# Antibody Fv variants against bacterial methylmalonyl-CoA epimerase

The starting design was an antibody Fv that sat across a helix and the neighbouring strands of bacterial methylmalonyl-CoA epimerase.

Target: MKLDHVGIAVTSIEQSRRFYESGLGLPAAPHTEEVAGEKVRVLKLECADPTHIELIESASPDSAIAKFIEKRGPGLHHLCYQTGDIVADIARLKSQGFTPLWDAPRPGADGCLVMFFHPKETFGVLTELAQKSR

Starting design: VH: QVQLVQSGAEVKKPGASVKVSCKASGYTYTDYYINWMRQAPGQGLEWMGWIRAKDLETTYADKFQGRVTFTLDTSISTAYMELSRLRSDDTAVYYCARSYEVLRSPRYWGQGTLVTVSS VL: DVVMTQSPLSLPVTLGQPASISCRSSQSLLDSLGFNQLHWYLQKPGQSPQLLIYLVLYFPSGVPDRFSGSGSGTDFTLKISRVEAEDVGVYYCMQALQGPYTFGQGTKLEIK

A model of the two together, with the target as the first chain:
Amino acid sequence: MKLDHVGIAVTSIEQSRRFYESGLGLPAAPHTEEVAGEKVRVLKLECADPTHIELIESASPDSAIAKFIEKRGPGLHHLCYQTGDIVADIARLKSQGFTPLWDAPRPGADGCLVMFFHPKETFGVLTELAQKSR
Amino acid sequence: QVQLVQSGAEVKKPGASVKVSCKASGYTYTDYYINWMRQAPGQGLEWMGWIRAKDLETTYADKFQGRVTFTLDTSISTAYMELSRLRSDDTAVYYCARSYEVLRSPRYWGQGTLVTVSS
Amino acid sequence: DVVMTQSPLSLPVTLGQPASISCRSSQSLLDSLGFNQLHWYLQKPGQSPQLLIYLVLYFPSGVPDRFSGSGSGTDFTLKISRVEAEDVGVYYCMQALQGPYTFGQGTKLEIK
């Protein structure tokens, strides 16, 4: 597996760009992407190919990101690993005693199949698996 | 690596029954299905149904309802398909295939078992 | 039952050239999550079928990059960008939206 991205929950993408884009010099994607199913906006900032920083702001007060920020403040939200076969990987992780968040993979950004594992299962880090379409 | 090994070829007379075994090797998960398919000589694939490993619940395609029985012995990781009241048009290669709960389409296939029904 | 119709049924191809296989369903295969429950299998000569593509767009490990899938609703396509000798066999589409699961008739790909 490859590290696809680090997801960071922020109150404002535009404010956080001051540190990540201007301060650290990470090139930002030309546009934010709205992820309607998650009720968030995301901005990708390039680090090392293929790994990127994903800045995530809430698009609605009832988003998981809004709830995360309310409870914990802005900060590190999740790690995402890119998999070549998410179905096989989920099945293997379940056999090893790790319970995924959902009964089946769901649609994610960029035409991906995605699955999450709750931090209780992953030693404190919300973990995403993503398989890209091709 | 999941591997499915089926029992050997069978020759049966019309009206008899056949029982095909399908033994899985590799890791055993409780959230899998064993599907059964058949392929008549020179023909395409036909899905017969499945058995769920978790609770042994079966689903049979309507065409086979009342003639087919799926069982699974989890202690030896072996599934069985029994087809009764055989007819000449039941001559086919019979396949078992494992699928996952998260995606139920057949994924790992056994090598197939030829069942010939002739008088 | 959902009827799956493939075309062509016979596909002779020159080695290294592209190939395209069409699959049409009698009803939409789109499920409530927004996935098309359409899968592709390859049965090589003398072998059992193997899963090649699932949910139109996704691949198990080990499937070469020359394979691609597309389509939605009732019309689906499998493409091979450059046919190799190991690609010979019968290609089946299969719907898994509702029981009984049903296969297309198969497309026999041969090197001419």
């Amino acid at each position: 597996m490859k590290l696809d991205h680090v997801g960071i929950a922020v109150t404002s993408i535009e404010q956080s760009r001051r540190f990540y884009e201007s301060g650290l010099g990470l090139p930002a994607a030309p546009h934010t992407e709205e992820v309607a199913g998650e009720k968030v906006r995301v901005l990708k900032l390039e680090c090392a190919d293929p790994t990127h920083i994903e800045l995530i702001e809430s698009a609605s007060p009832d988003s998981a990101i809004a709830k995360f920020i309310e409870k914990r403040g802005p900060g590190l939200h999740h790690l995402c690993y890119q998999t070549g076969d998410i179905v096989a990987d989920i099945a293997r992780l379940k056999s090893q005693g790790f319970t995924p968040l959902w009964d089946a993979p769901r649609p994610g950004a960029d035409g991906c199949l995605v699955m999450f594992f709750h931090p209780k299962e992953t030693f404190g880090v919300l973990t995403e698996l993503a398989q890209k379409s091709r | 690596q999941v591997q499915l090994v089926q029992s050997g070829a069978e020759v049966k007379k019309p009206g008899a029954s056949v029982k095909v075994s399908c033994k899985a090797s590799g890791y055993t998960y409780t959230d899998y299905y064993i599907n059964w398919m058949r392929q008549a000589p020179g023909q395409g694939l036909e899905w017969m149904g499945w058995i769920r490993a978790k609770d042994l619940e079966t689903t049979y395609a309507d065409k086979f309802q009342g003639r087919v029985t799926f069982t699974l012995d989890t202690s030896i990781s072996t599934a069985y398909m029994e087809l009764s009241r055989l007819r000449s048009d039941d001559t086919a290669v019979y396949y078992c295939a494992r699928s996952y709960e998260v995606l139920r389409s057949p994924r790992y296939w056994g090598q197939g078992t030829l069942v010939t029904v002739s008088s | 039952d959902v009827v799956m119709t493939q075309s062509p049924l016979s596909l002779p191809v020159t080695l290294g050239q592209p190939a395209s296989i069409s699959c049409r369903s009698s009803q939409s295969l789109l499920d409530s999550l927004g996935f098309n429950q359409l899968h592709w299998y390859l049965q090589k000569p003398g072998q059992s079928p193997q899963l090649l593509i699932y949910l139109v767009l996704y691949f198990p490990s080990g499937v070469p990059d020359r394979f691609s899938g597309s389509g939605s609703g009732t019309d689906f396509t499998l493409k091979i960008s450059r046919v190799e000798a190991e690609d010979v066999g019968v290609y089946y589409c299969m719907q898994a939206l509702q029981g009984p699961y049903t296969f297309g008739q198969g497309t026999k790909l041969e090197i001419k």

Numbering is sequential along each chain. Heavy-chain Y29, Y100 and L103 lay against the target helix, while heavy-chain D31 and R107 formed salt bridges with target K94 and D85, respectively. Light-chain F35 covered target R106, P107 and L113, and CDR-L2 with its adjoining framework followed the target's C-terminus from Q131 to R134. All structures and binding outcomes here were predicted by computation, not measured.

1. Light-chain L57S+S61R, placed in the starting design, was predicted to favor binding. In CDR-L2, S57 replaced a nonpolar contact with a hydrogen bond to target S133. R61 kept the backbone bond to target D85 and added a hydrogen bond to T83 and a salt bridge with D89, despite the nearby target R92. Either substitution may have suited this polar surface, and the variant became the current lead.

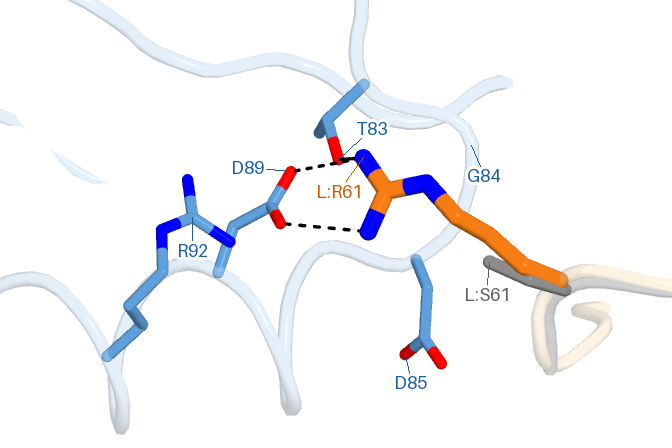
Light-chain S61R is shown near target T83, D85, D89 and R92, with the old side chain gray, the new one orange and target residues blue. Each close-up shows one of several predicted models, with close polar atoms joined by dashes; the text goes by what most predictions agree on, which may be fewer bonds.

2. After heavy-chain V102L, the binder was predicted to bind about as before. This CDR-H3 side chain shifted from target V87 to I90 and A91, apparently trading one hydrophobic contact on the helix for another. The current lead kept valine.

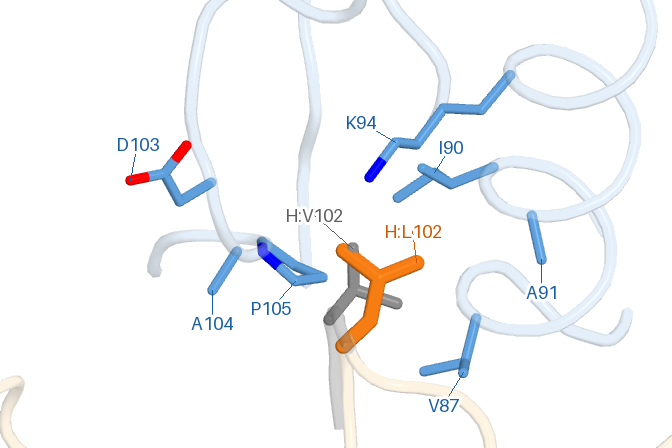
Heavy-chain V102L is shown with target V87, I90 and A91.

3. With light-chain F59W+P60Y, the binder was expected to bind far less tightly than the current lead. F59 had rested against target R134 and bonded through its backbone to Q131, while P60 had grazed target G84 and D85. The variant could not be placed reliably, perhaps because the larger rings distorted CDR-L2.

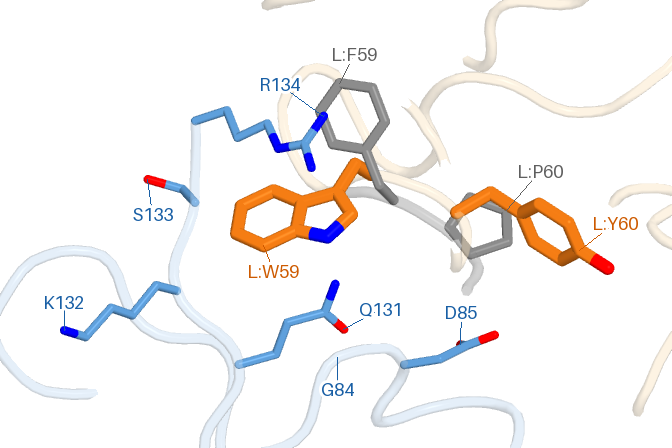
Light-chain F59W+P60Y is shown with target G84, D85, Q131 and R134.

4. Heavy-chain V102F + light-chain R61S seemed, as modelled, unfavorable to binding. The phenylalanine reached beyond target V87 to I90, A104 and P105, but the serine gave up the salt bridge with target D89 and the hydrogen bond to T83. Losing the arginine is a plausible cause, though its effect was not isolated.

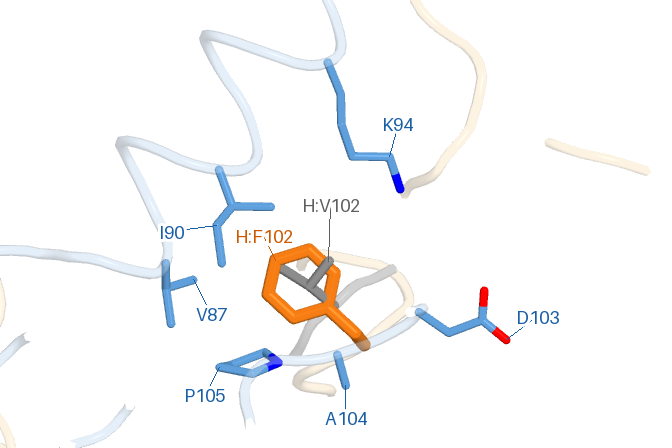
Heavy-chain V102F is shown with target V87, I90, A104 and P105.

5. After light-chain Y54F+Y58I, predicted binding was much looser. Y54 had hydrogen-bonded to target D85, Q131 and the I86 backbone. Y58 had bonded to the target G111 backbone while lying across L113 and Q131 to S133. Neither replacement has a hydroxyl for such bonds, which may explain the loss, but the modelled complex was too uncertain to confirm it.

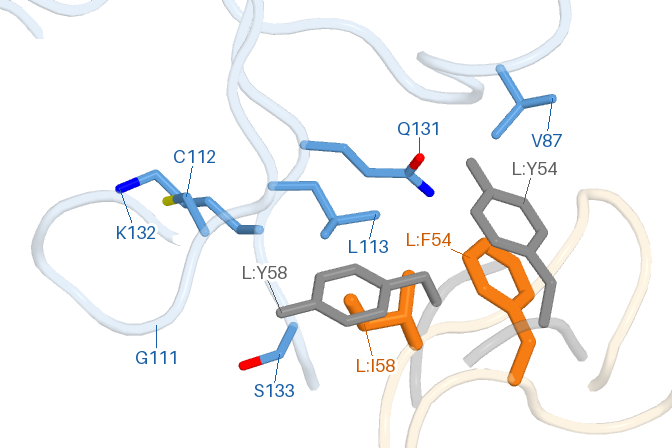
Light-chain Y54F+Y58I is shown with target V87, G111, L113 and Q131.

6. With heavy-chain R104P+S105V, the binder was expected to bind more tightly. Neither CDR-H3 position touched the target consistently, before or after. Elsewhere, heavy-chain V102 gained contact with target I90, and light-chain G69 gained a backbone bond to target R134. Proline and valine restrict backbone motion, so the benefit may have come through loop shape. This variant became the current lead.

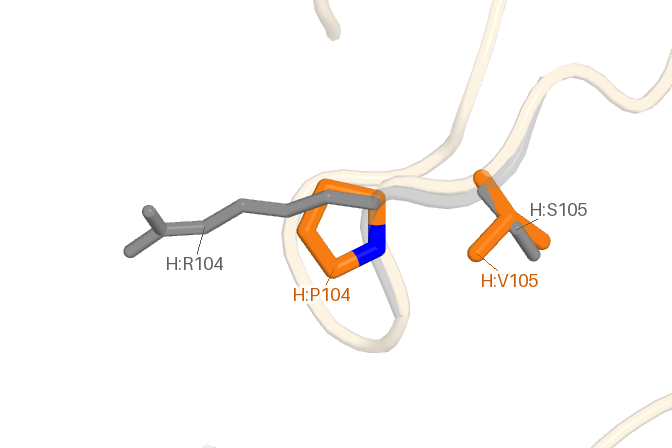
Heavy-chain R104P+S105V is shown, with no target residue close enough to draw.

7. Heavy-chain R107N, placed in the current lead, was computed to be unfavorable to binding. The arginine had formed a salt bridge with target D85, whereas the shorter, neutral asparagine made no lasting contact. This single substitution suggests that the charge pair at the start of the target helix mattered.

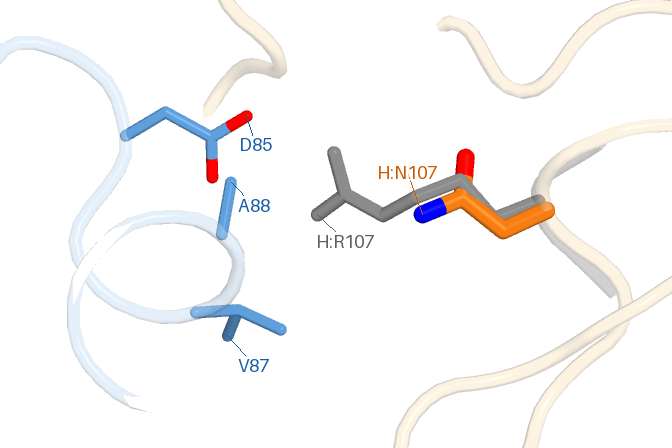
Heavy-chain R107N is shown with target D85, V87 and A88.

8. After light-chain S57T+P60Y, the binder was predicted to bind more loosely. Threonine preserved the bonds to target S133 and R134, and tyrosine only brushed target D85. However, light-chain Y54 lost its hydrogen bonds to target D85 and I86, and light-chain R61 lost its bond to target T83. Removing the proline may have unsettled these neighbours.

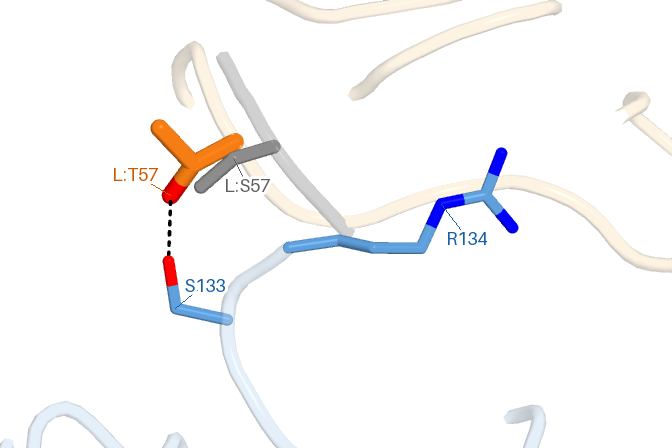
Light-chain S57T is shown with target S133 and R134.

9. With heavy-chain D31Y + light-chain F59G, the binder was expected to bind about as tightly. The tyrosine leaned on target K94 in place of the salt bridge. Glycine kept the backbone bond to target Q131 but lost the ring's contact with R134, which light-chain V63 and S68 now touched. These changes may have offset one another, and the current lead stood.

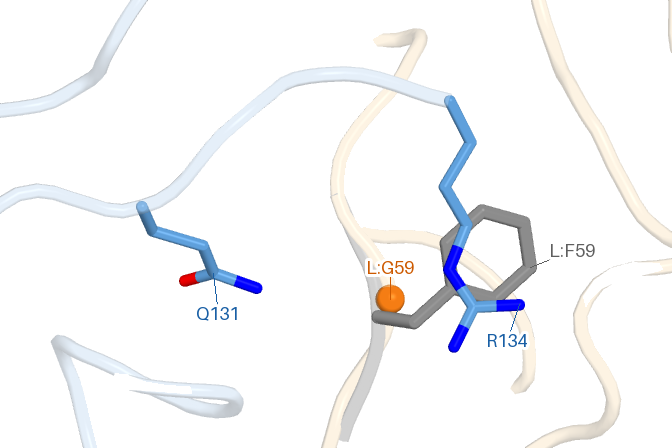
Light-chain F59G is shown with target Q131 and R134.

10. Heavy-chain R107N + light-chain P60I appeared unfavorable to binding in the prediction. The salt bridge with target D85 disappeared again, while isoleucine, like proline, only skimmed target G84 and D85. Because R107N had been unfavorable alone, this says little about P60I.

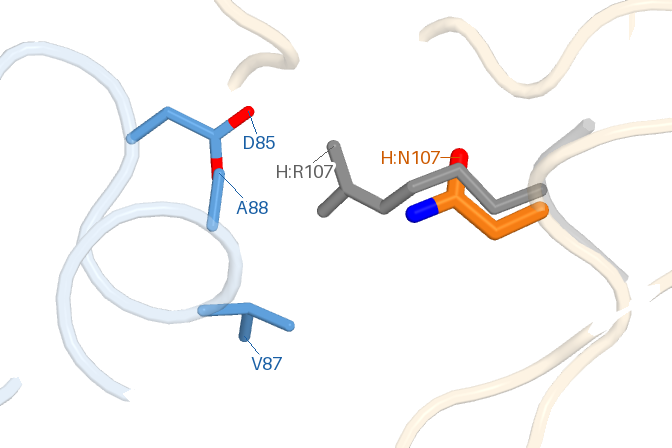
Heavy-chain R107N is shown beside target D85, V87 and A88.

11. After light-chain Y58R+F59S, modelled binding was far looser. Arginine still bonded to the target G111 backbone and added a bond to S133, but no longer lay against K132. Serine hydrogen-bonded to target R134. Hydrophobic contacts were lost between light-chain L55 and target L113, and between heavy-chain V102 and target I90. The new polar bonds apparently could not replace aromatic packing.

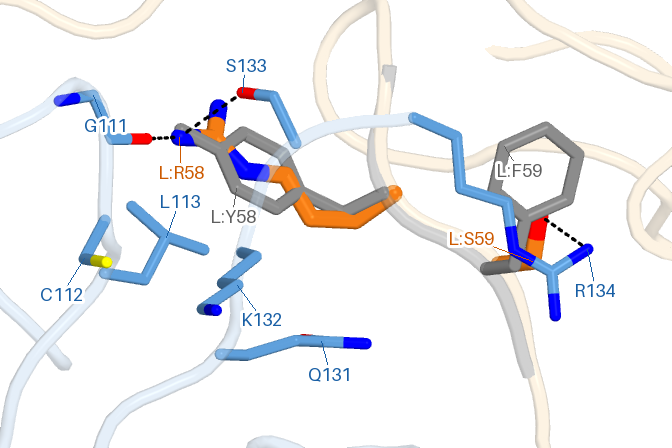
Light-chain Y58R+F59S is shown with target G111, L113 and Q131 to R134.

12. With heavy-chain R107Y + light-chain Y58P, the binder was expected to bind much less tightly. The substitutions removed both the charge facing target D85 and the ring spanning target L113 and Q131 to S133. Proline may also have bent CDR-L2, although no dependable arrangement of the complex emerged.

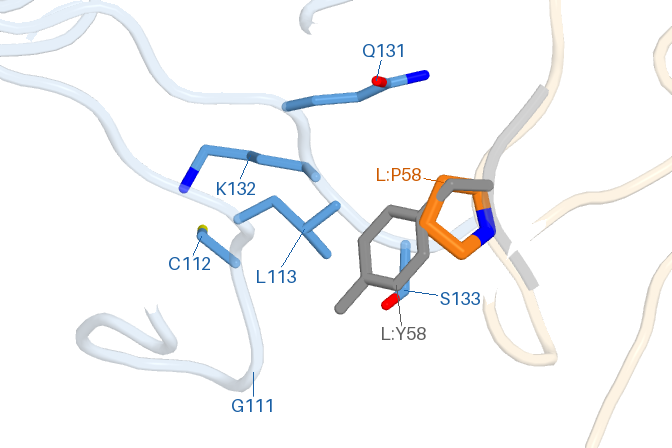
Light-chain Y58P is shown with target G111, L113 and Q131 to S133.

13. Light-chain L33I+Y58D was predicted to be strongly unfavorable to binding, and the binder's placement was uncertain. L33, in CDR-L1, had made only marginal contact with target P105 and P107. The likelier cause was therefore Y58D, which put a short, charged side chain where a ring had covered the hydrophobic target L113.

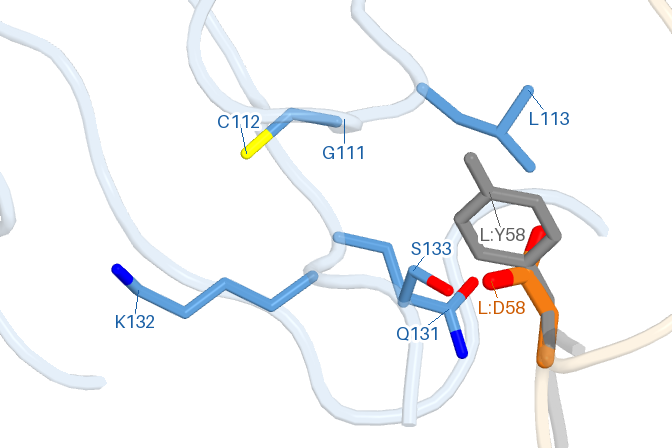
Light-chain Y58D, laid onto the earlier design's pose, is shown with target G111, L113 and Q131 to S133.

14. After heavy-chain Y29F + light-chain P60D, the binder was computed to bind more loosely. Phenylalanine kept the contact with target S95 and added A91. Aspartate brought a negative charge close to target D85, and light-chain Y54 lost its bonds to target D85 and I86. Repulsion could have contributed, but the same bonds vanished in variant 8, which suggests a role for the proline itself.

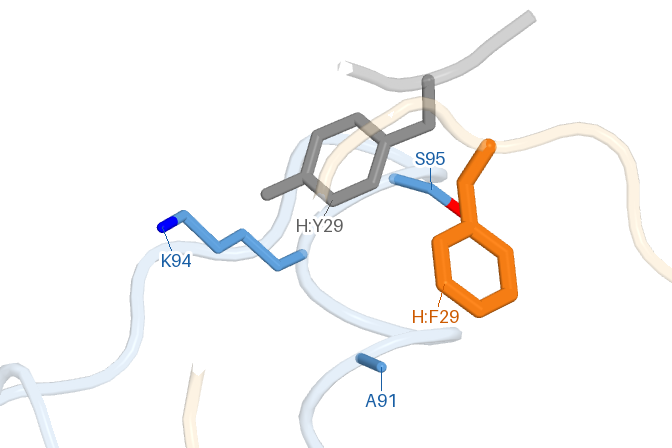
Heavy-chain Y29F is shown with target A91, K94 and S95.

15. With heavy-chain V102N + light-chain F59R, the binder was expected to bind far less tightly. A polar amide replaced the valine that had met target V87 and I90, and a positive charge replaced the ring beside target R134. Both look chemically mismatched, but the new contacts could not be modelled with confidence.

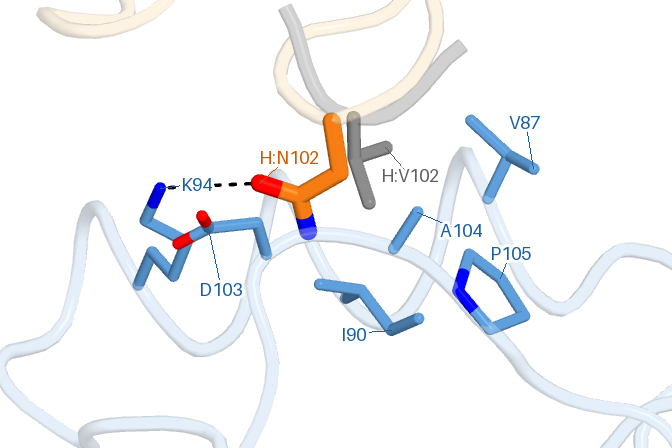
Heavy-chain V102N is shown with target V87, I90 and A104.

16. Heavy-chain E101Y + light-chain Y58M seemed, as modelled, unfavorable to binding. The new tyrosine reached target A91 and K94, where glutamate had made no stable contact. Methionine covered the same target residues as Y58 but lost the hydrogen bond to the target G111 backbone. Its retained packing may explain why the loss was milder than in the other Y58 variants.

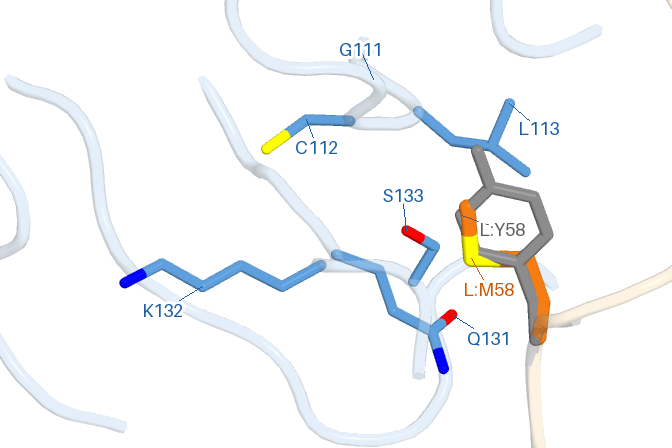
Light-chain Y58M is shown with target G111, L113 and Q131 to S133.

17. After light-chain F35L, the binder was predicted to bind tighter. The smaller CDR-L1 side chain kept target P107 and L113 while releasing P105 and R106. Light-chain Y58 gained contact with target C112, and light-chain R61 lost its bond to target T83. Leucine may fit this patch more comfortably, though the contacts do not clearly explain the gain. The substitution was carried forward.

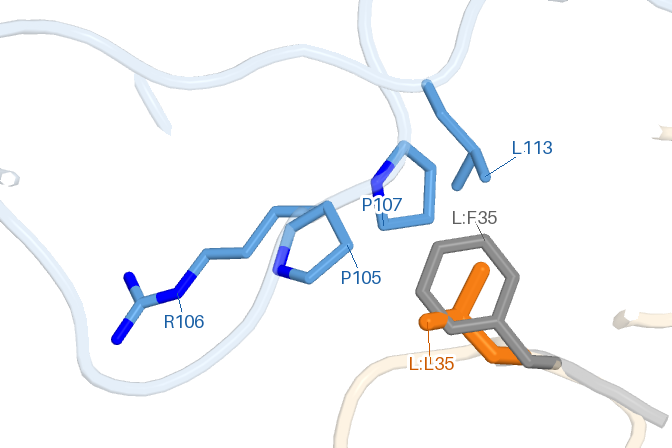
Light-chain F35L is shown with target P105, R106, P107 and L113.

Variant 17 was the best design overall, combining heavy-chain R104P+S105V with light-chain F35L+L57S+S61R. It was predicted to bind far better than the starting design, with a confidently modelled interface.

Final design: VH: QVQLVQSGAEVKKPGASVKVSCKASGYTYTDYYINWMRQAPGQGLEWMGWIRAKDLETTYADKFQGRVTFTLDTSISTAYMELSRLRSDDTAVYYCARSYEVLPVPRYWGQGTLVTVSS VL: DVVMTQSPLSLPVTLGQPASISCRSSQSLLDSLGLNQLHWYLQKPGQSPQLLIYLVSYFPRGVPDRFSGSGSGTDFTLKISRVEAEDVGVYYCMQALQGPYTFGQGTKLEIK

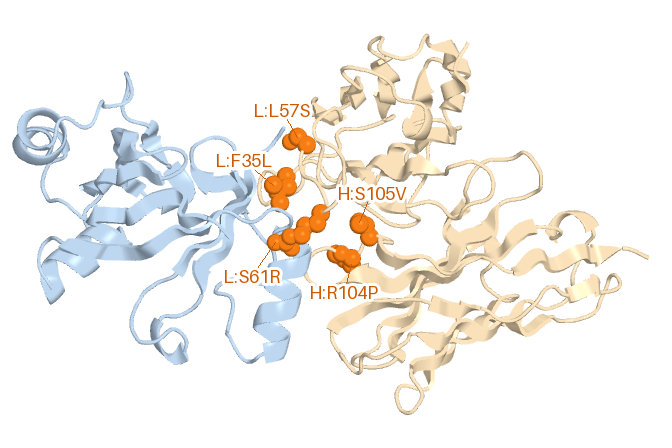
The whole final complex is shown with the target pale blue, the binder pale orange and side chains that differ from the start as orange spheres.

Against this target, the predictions favored an interface built around CDR-L2. Light-chain Y58 offered a ring for target L113 and the C-terminal strand, plus a hydroxyl for the G111 backbone, while light-chain Y54 hydrogen-bonded at the start of the target helix. The light-chain framework held target R134 through backbone bonds and a salt bridge from D65. Arginines at heavy-chain 107 and, less certainly, light-chain 61 suited target D85 and D89. Aliphatic side chains suited the hydrophobic patches, with valine or leucine at heavy-chain 102 and leucine at light-chain 35. Heavy-chain P104 and V105 were favored together, as was light-chain S57 with R61.

The predictions argued against removing the charge at heavy-chain 107. Every variant that replaced light-chain Y58 or P60 also fared worse, although each carried a second substitution. With the same caveat, they discouraged a polar residue at heavy-chain 102 and like charges beside target D85 or R134.